# Nanobody replacements against a Chryseobacterium RNase A-like domain

The target is an RNase A-like domain-containing protein from an unclassified Chryseobacterium.

Target sequence: MATSVTPAPAEASTFTNEAVAESVIRSTIRSNRTAIKSWLKGSNSVDNLVLEYNGVNNIGRGIMRNTGIINELNNARIVLKSNGSGNYFILTAFPK

Starting nanobody, numbered sequentially along the chain: QVQLQESGGGLVQPGGSLRLSCAASGSTSGIDNMGWYRQDPGKGRELVALIIRDGNLVYAGSVKGRFTISRDNAKNTVYLEMSSLKPEDTAVYYCNAGRKVDDDSDEIFWGQGTQVTVSS

Co-folded model of the target and the binder:
């Protein structure tokens, strides 16, 4: 799976490792399968689909750019981009 | 089984506004997303707007800034506020709902459609 992870502007974040990132992304896509199908159903170009992962275990860390404070993060955001032909790719995914 | 009923369509002049409503009834538990599509005869259905259960929204580029989707979960109803309407917005508008049945299956339901006509 190819993914692009983009940190938040005021906070840089990263998943614990690649395996955790893949597991979070896969779980998020499975949980939102119906919404993804609806999003892809049209024959037209649409906005990216933003999906939220909400977990109870640590899946990554954030560091505040102005203070250096490190936060353990349980949640993530996954952004999908439609290719206009009924398929999509993961534009970015990051802990938050 | 989910039934979707659209209302609020009609004839309006360019620049006008309409509010579409779509009420879901029947076995509505598990509805995961709701949205609006539109279609002219002989063309594919175009996604107009979608709202998913976490509240995130999707719009077609052609309607962004002019249309607003919202949802009243207590009434199982989705709305489309349409403003600054253009002749290109003329279409039959269909309500759509996605329902998660179990981990490996889901269902998509369509309304009967409501006509929106923007004509000078």
């Amino acid at each position: 799976m190819a993914t692009s992870v983009t940190p938040a502007p005021a906070e840089a974040s990263t998943f614990t490792n690649e395996a955790v990132a893949e597991s979070v992304i896969r779980s998020t896509i499975r949980s939102n399968r119906t919404a993804i199908k609806s999003w892809l159903k049209g024959s037209n170009s649409v906005d990216n689909l933003v999906l939220e992962y909400n977990g109870v275990n640590n899946i990554g860390r954030g560091i505040m750019r102005n203070t250096g404070i490190i936060n353990e993060l349980n949640n993530a955001r996954i952004v999908l981009k439609s290719n206009g032909s009924g398929n999509y790719f993961i534009l970015t995914a990051f802990p938050k | 089984q989910v039934q979707l009923q659209e209302s609020g369509g009609g004839l309006v002049q360019p620049g006008g506004s309409l509010r579409l409503s779509c009420a879901a009834s029947g076995s509505t538990s598990g509805i995961d997303n709701m949205g609006w599509y539109r279609q002219d005869p002989g063309k594919g259905r175009e996604l107009v707007a979608l709202i998913i259960r976490d509240g995130n929204l999707v719009y077609a580029g052609s309607v962004k800034g002019r249309f607003t989707i919202s949802r009243d979960n207590a009434k199982n109803t989705v709305y489309l506020e349409m403003s600054s309407l253009k002749p290109e917005d003329t279409a039959v508008y269909y309500c759509n709902a996605g329902r998660k049945v179990d981990d490996d299956s889901d269902e998509i339901f369509w309304g009967q459609g409501t006509q929106v006509t923007v004509s000078s």

All structures and outcomes here come from computational modelling and have not been checked by experiment.

## Trial 1: L50F + Y59I + E107S

The modelled interaction holds level, so the starting design remains the baseline. The nanobody docks differently, however. In CDR2, F50 leaves target S38 and W39 for F89, and position 59 loses its backbone hydrogen bond with target D47. In CDR3, S107 bonds to target Y88. The tie therefore says little about the original interface.

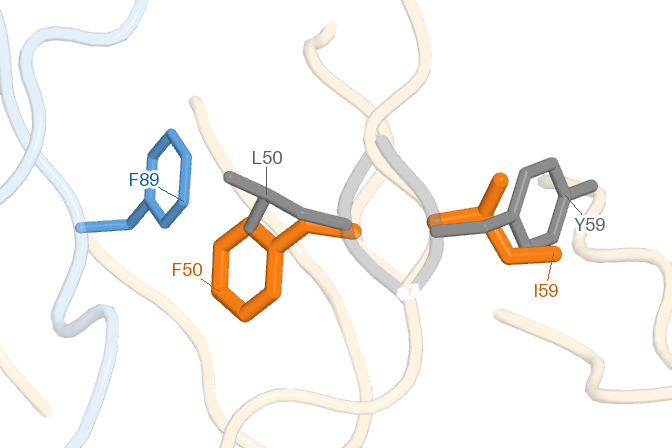
L50F + Y59I near target F89, with the old binder overlaid on the new pose; old side chains are gray, new ones orange and target residues blue. Each close-up shows one of several predicted models, with close polar atoms joined by dashes; a bond that most other predictions lack is treated as absent in the text.

## Trial 2: N56W + D106E

This pair makes the modelled interaction much weaker, with no reliable placement of the nanobody. In the baseline, N56 hydrogen-bonds to the target's V50 backbone and to E52, while D106 forms salt bridges with target R33 and K37. Bulky tryptophan or the longer glutamate could disturb these polar contacts.

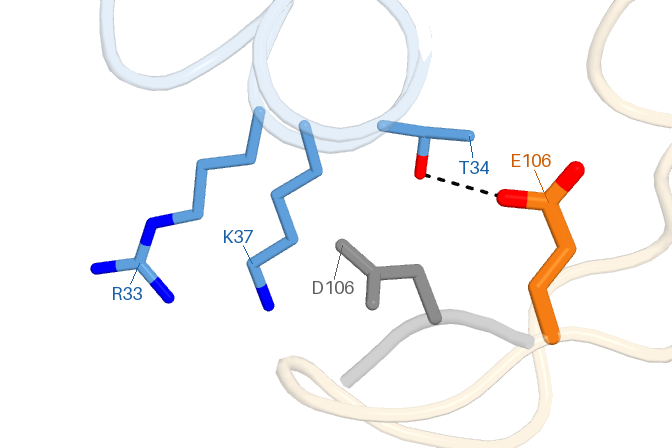
D106E beside target R33, T34 and K37.

## Trial 3: K100P + D102S

The modelled interaction gets stronger, and this design becomes the baseline. Contacts in CDR3 change little: P100 only grazes the target, as lysine did, and S102 keeps the backbone hydrogen bond to target R33. Framework R45 even loses a bond to target S43. Proline may stiffen the loop helpfully, but the two replacements are not separated.

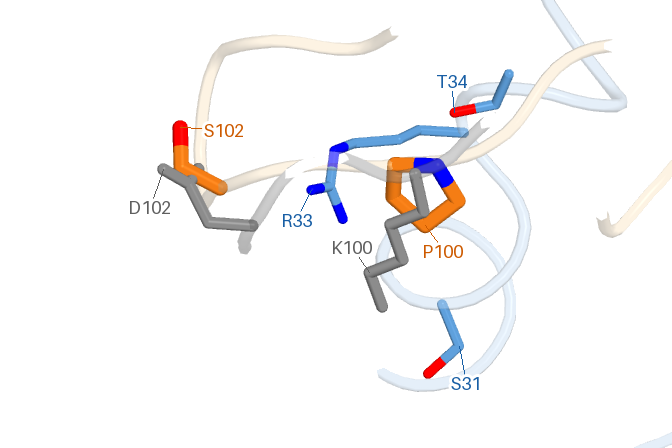
K100P + D102S with target S31, R33 and T34.

## Trial 4: R99S + P100L + D106G

A much weaker modelled interaction follows, and the docking becomes uncertain. R99 and P100 have little direct contact to lose, but glycine removes the side chain with which D106 packs on target T34 and pairs with K37. Giving up proline while adding glycine may also loosen CDR3.

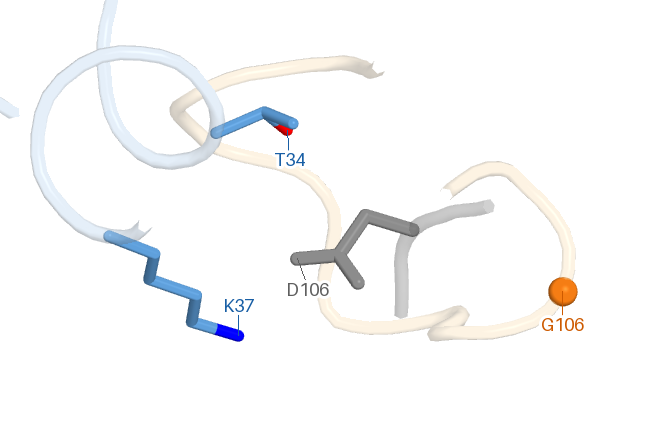
D106G overlaid on the earlier pose, near target T34 and K37.

## Trial 5: I52F + R99N

The modelled interaction weakens sharply, leaving no dependable pose. I52 in CDR2 rests against target L49, whereas R99 only brushes target T34. An aromatic ring may be too large for the space isoleucine fills, although an effect of N99 on CDR3 is also possible.

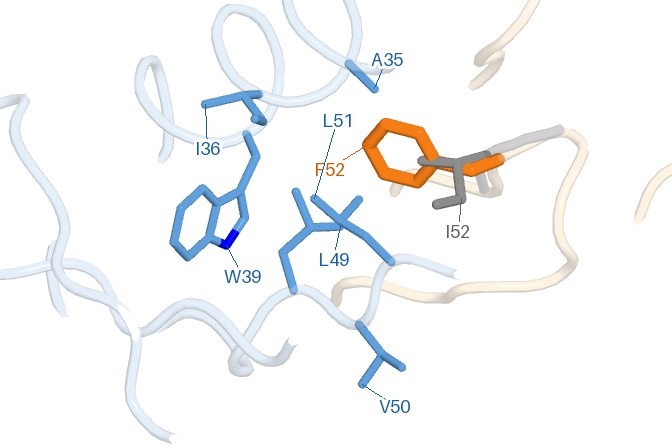
I52F overlaid on the earlier pose, among target A35, W39, L49 and L51.

## Trial 6: R99Q + S102E + S105M

These replacements leave the modelled interaction about the same and are not kept. E102 and M105 hold no steady contact with the target, and binder L50 stops packing on target S38. New hydrogen bonds, from binder N33 to target T34 and A35 and from binder R53 to target S31, may compensate.

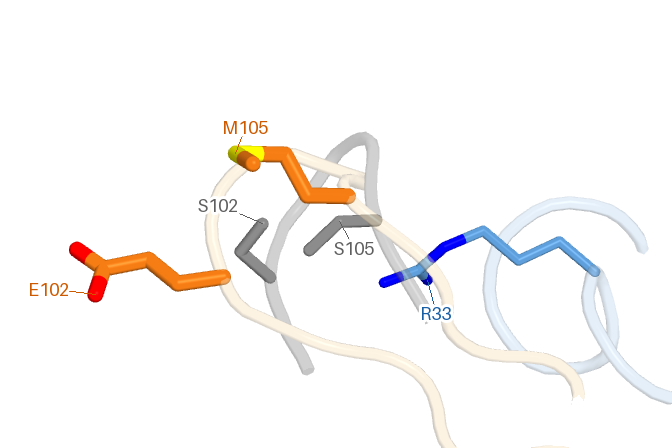
S102E + S105M near target R33.

## Trial 7: N33V + L57T + V58A

The result is a stronger modelled interaction and a new baseline. In CDR1, V33 trades a hydrogen bond to target S38 for packing across T34, A35 and S38, whose small helical side chains plausibly suit a compact nonpolar partner. CDR2 actually loses packing: A58 gives up valine's hold on target W39, D47 and L49, and I52 eases off L49. T57 stays peripheral. V33 is a likely contributor, but is not tested alone.

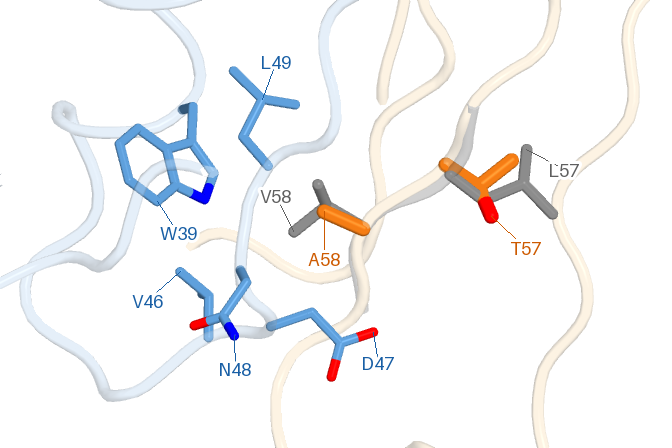
V58A + L57T beside target W39 and V46 to L49.

## Trial 8: T57N + N96P

Here the modelled interaction is far weaker. Neither original residue makes much contact, and the losses appear elsewhere: binder L47 leaves target W39, and binder D54 and N56 lose contacts with target E52. Proline just ahead of CDR3 may distort the supporting strand and shift the binding face.

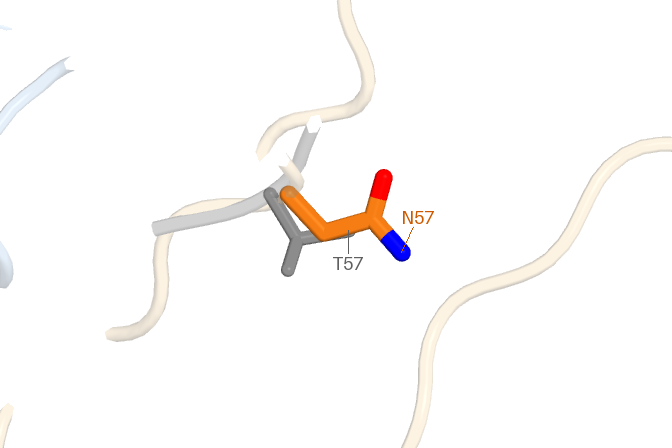
T57N, with no target residue close enough to be drawn.

## Trial 9: V33I + I52G + N56M

The modelled interaction gets much weaker, and no convincing complex forms. Isoleucine enlarges the residue fitted against the target's T34–S38 helix, glycine empties position 52, and methionine cannot reproduce N56's hydrogen bonds to target V50 and E52. Any of these could contribute.

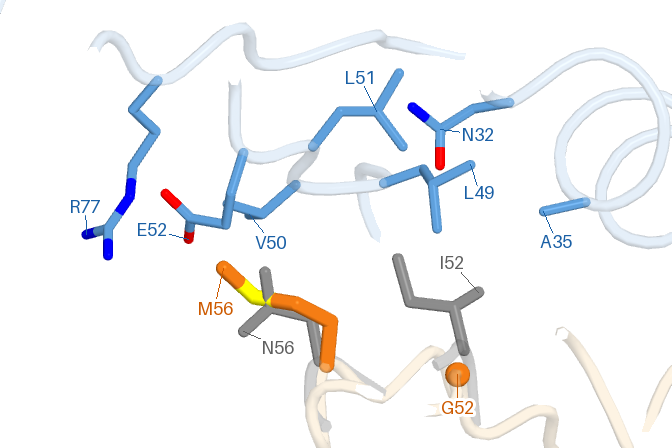
N56M + I52G overlaid on the earlier pose, near target A35 and L49 to E52.

## Trial 10: D103E + S105E

The modelled interaction is essentially unchanged, and the baseline stands. E103 preserves the backbone hydrogen bond to target R33, and E105 adds another. Neither glutamate forms a salt bridge, so the nearby arginine does not automatically reward extra negative charge.

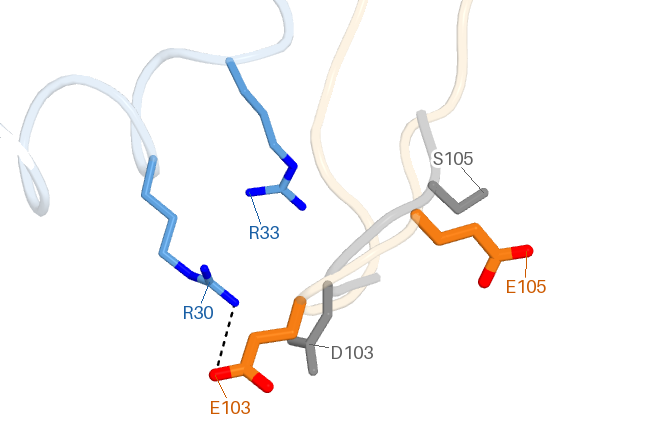
D103E + S105E near target R30 and R33.

## Trial 11: D54H + N56F + S102V

Together these weaken the modelled interaction greatly. H54 removes a like-charge pairing with target E52, but also the packing there. F56 lies against target V50, E52 and R77 without asparagine's hydrogen bonds. V102 and binder D103 let go of target R33, although binder V101 and D104 pick it up. The pattern suggests that packing at position 56 cannot substitute for hydrogen bonding.

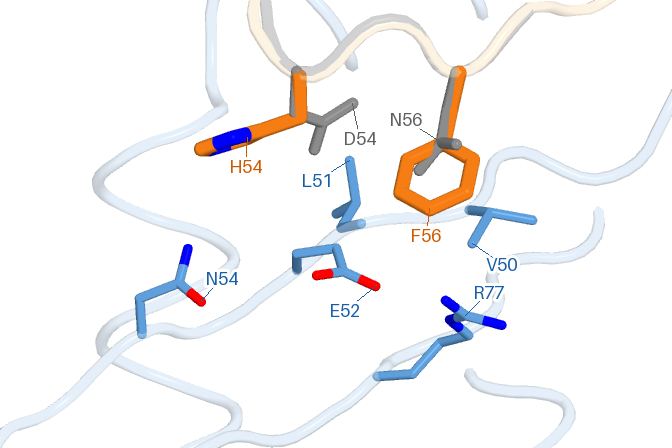
N56F + D54H beside target V50, E52, N54 and R77.

## Trial 12: A58D + Y59R

The modelled interaction is much weaker, with the nanobody's position unresolved. Aspartate would bring a negative charge near target D47 and the nonpolar W39, probably a poor setting for it. Y59 bonds to target D47 through its backbone, so arginine's opposite charge need not help.

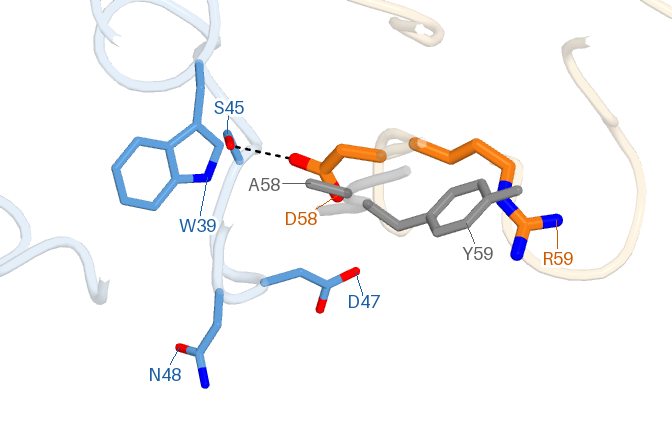
Y59R + A58D with target W39, S45, D47 and N48.

## Trial 13: D32R + D54H + R99Q

This combination gives a weaker modelled interaction. R32 in CDR1 only skims the target helix, as aspartate did, and Q99 remains marginal. H54 keeps the packing on target E52 without the charge repulsion, yet the design does not benefit. The contacts offer no clear explanation.

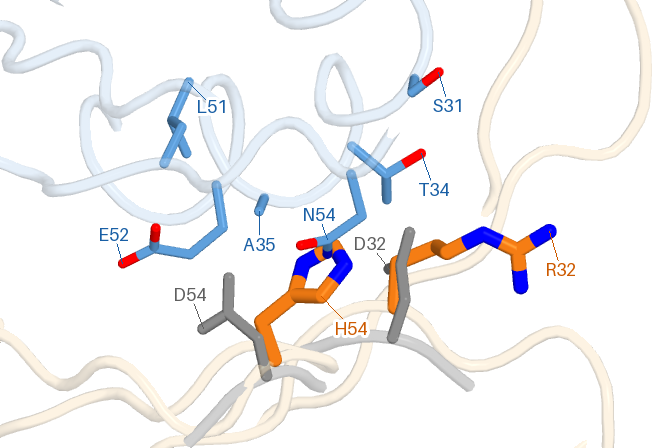
D54H + D32R with target S31, T34, A35 and E52.

## Trial 14: L50I + A58T + N96W

The modelled interaction becomes far weaker, and no pose is trustworthy. L50 packs on target S38 and W39, while A58 lies near W39 and binder N96 near S38. Altered branching at 50 and added bulk at 58 and 96 may crowd this shared patch.

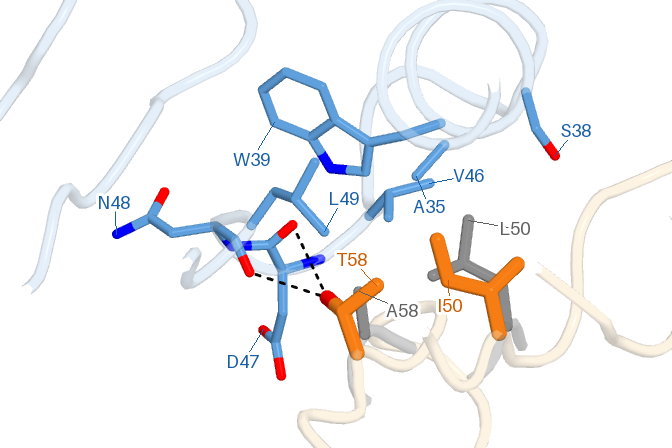
A58T + L50I around target S38, W39, D47 and L49.

## Trial 15: L50F + Y59L

A large weakening of the modelled interaction results. F50 keeps target S38 and W39 and reaches L49, but L59 loses the backbone bonds to target D47. Framework Y37, L47 and G61 also lose contacts, with target S38, W39 and S45 respectively. Binder D32 gains bonds to target T34, suggesting that the nanobody tilts toward CDR1.

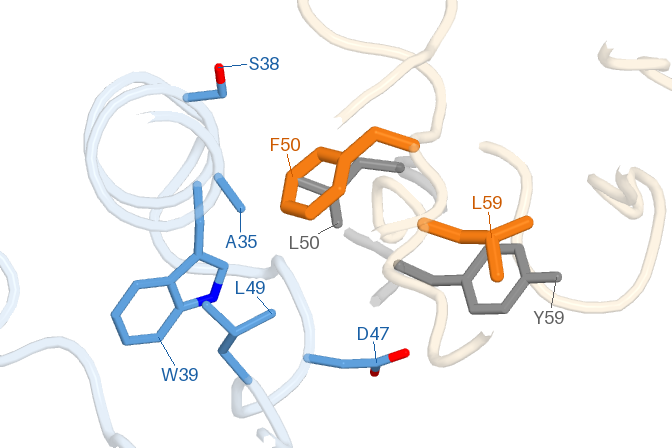
L50F + Y59L with target S38, W39, D47 and L49.

## Trial 16: D32V + A58D + D103T

The modelled interaction weakens substantially, without a settled docking arrangement. D32 has only light contacts, and D103 bonds to target R33 through its backbone. As in trial 12, aspartate at 58 would sit near target W39 and D47, making it the main suspect, though it is never tested alone.

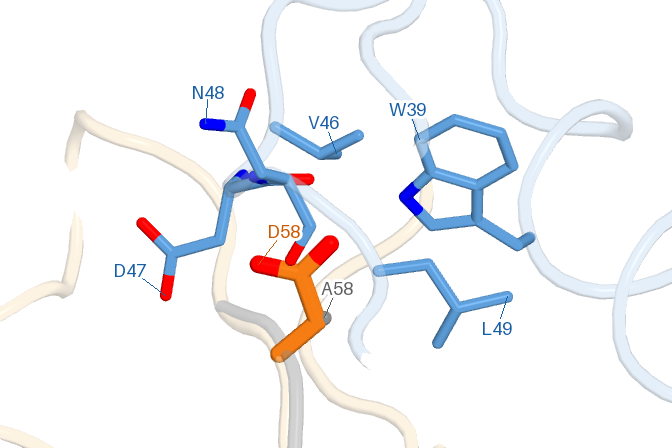
A58D overlaid on the earlier pose, near target W39, D47 and L49.

## Trial 17: D32A + G98A + S105E

With these replacements the modelled interaction gets stronger, and the baseline is updated. A32 packs on target T34, which aspartate only grazed, and binder P100 settles against it too. A98 lightly touches target T34 and S38, while binder L47 leaves target W39. E105 adds a backbone bond to target R33, as it did without net benefit in trial 10, so the alanines may matter more by allowing a closer fit to the helix.

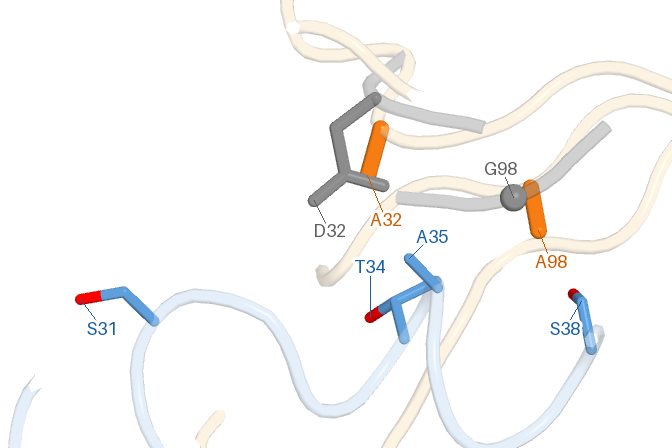
D32A + G98A beside target S31, T34, A35 and S38.

## Trial 18: A58L + Y59H + D106E

The modelled interaction ends up much weaker. L58 gains packing on target W39, but H59 loses the backbone bonds to target D47, and binder G61 loses one to target S45. E106 keeps the salt bridge with target K37 but not the one with R33 or the hydrogen bond to T34. New target contacts from binder D103 and D104 apparently do not compensate.

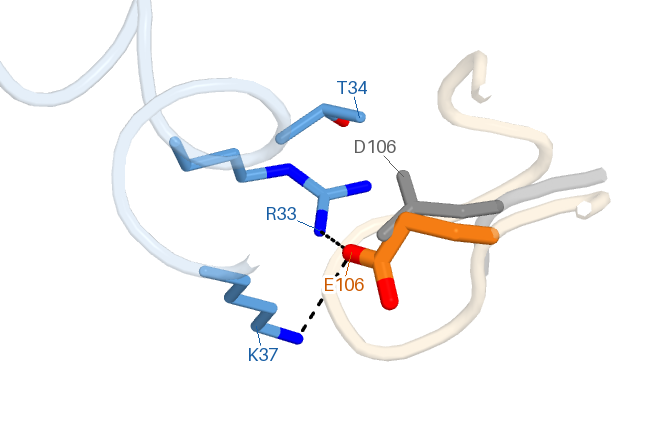
D106E with target R33, T34 and K37.

## The best design and what the target wants

The best design comes from trial 17 and carries D32A + N33V + L57T + V58A + G98A + K100P + D102S + S105E. Its modelled interaction is much stronger than that of the start, and its interface is predicted with confidence.

Final sequence: QVQLQESGGGLVQPGGSLRLSCAASGSTSGIAVMGWYRQDPGKGRELVALIIRDGNTAYAGSVKGRFTISRDNAKNTVYLEMSSLKPEDTAVYYCNAARPVSDDEDEIFWGQGTQVTVSS

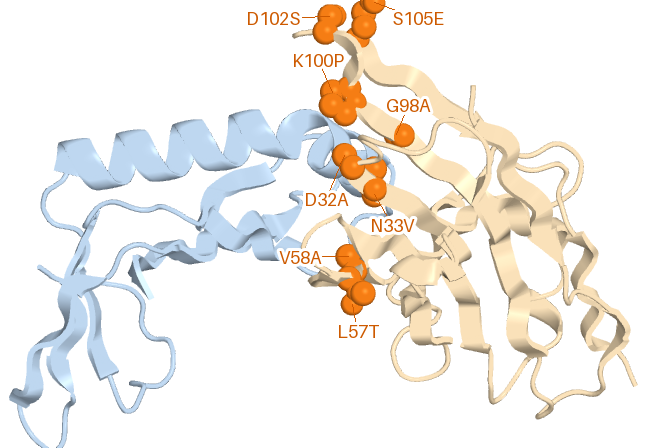
The final complex, with the target pale blue, the binder pale orange and side chains that differ from the start as orange spheres.

Because replacements come in groups, preferences at single positions are inferences. Against the target helix at T34, A35 and S38, the predictions favor compact nonpolar residues: binder A32, V33 and P100, with A98 alongside. They favor aspartate at binder 106 for salt bridges to target R33 and K37, while positions 102, 103 and 105 hold R33 through their backbones.

In CDR2, they favor leucine at 50 against target S38 and W39, isoleucine at 52 against target A35 and L49, and asparagine at 56 to hydrogen-bond with target V50 and E52. Binder Y59 and G61 pair their backbones with the target loop at D47 and S45, supported by a salt bridge from binder K64 to target D47.

The predictions argue against large hydrophobic residues at 56, charge or extra bulk at 58, and replacing I52, N96 or D106. They also favor keeping Y59, since no design that replaces it retains the backbone pairing with target D47.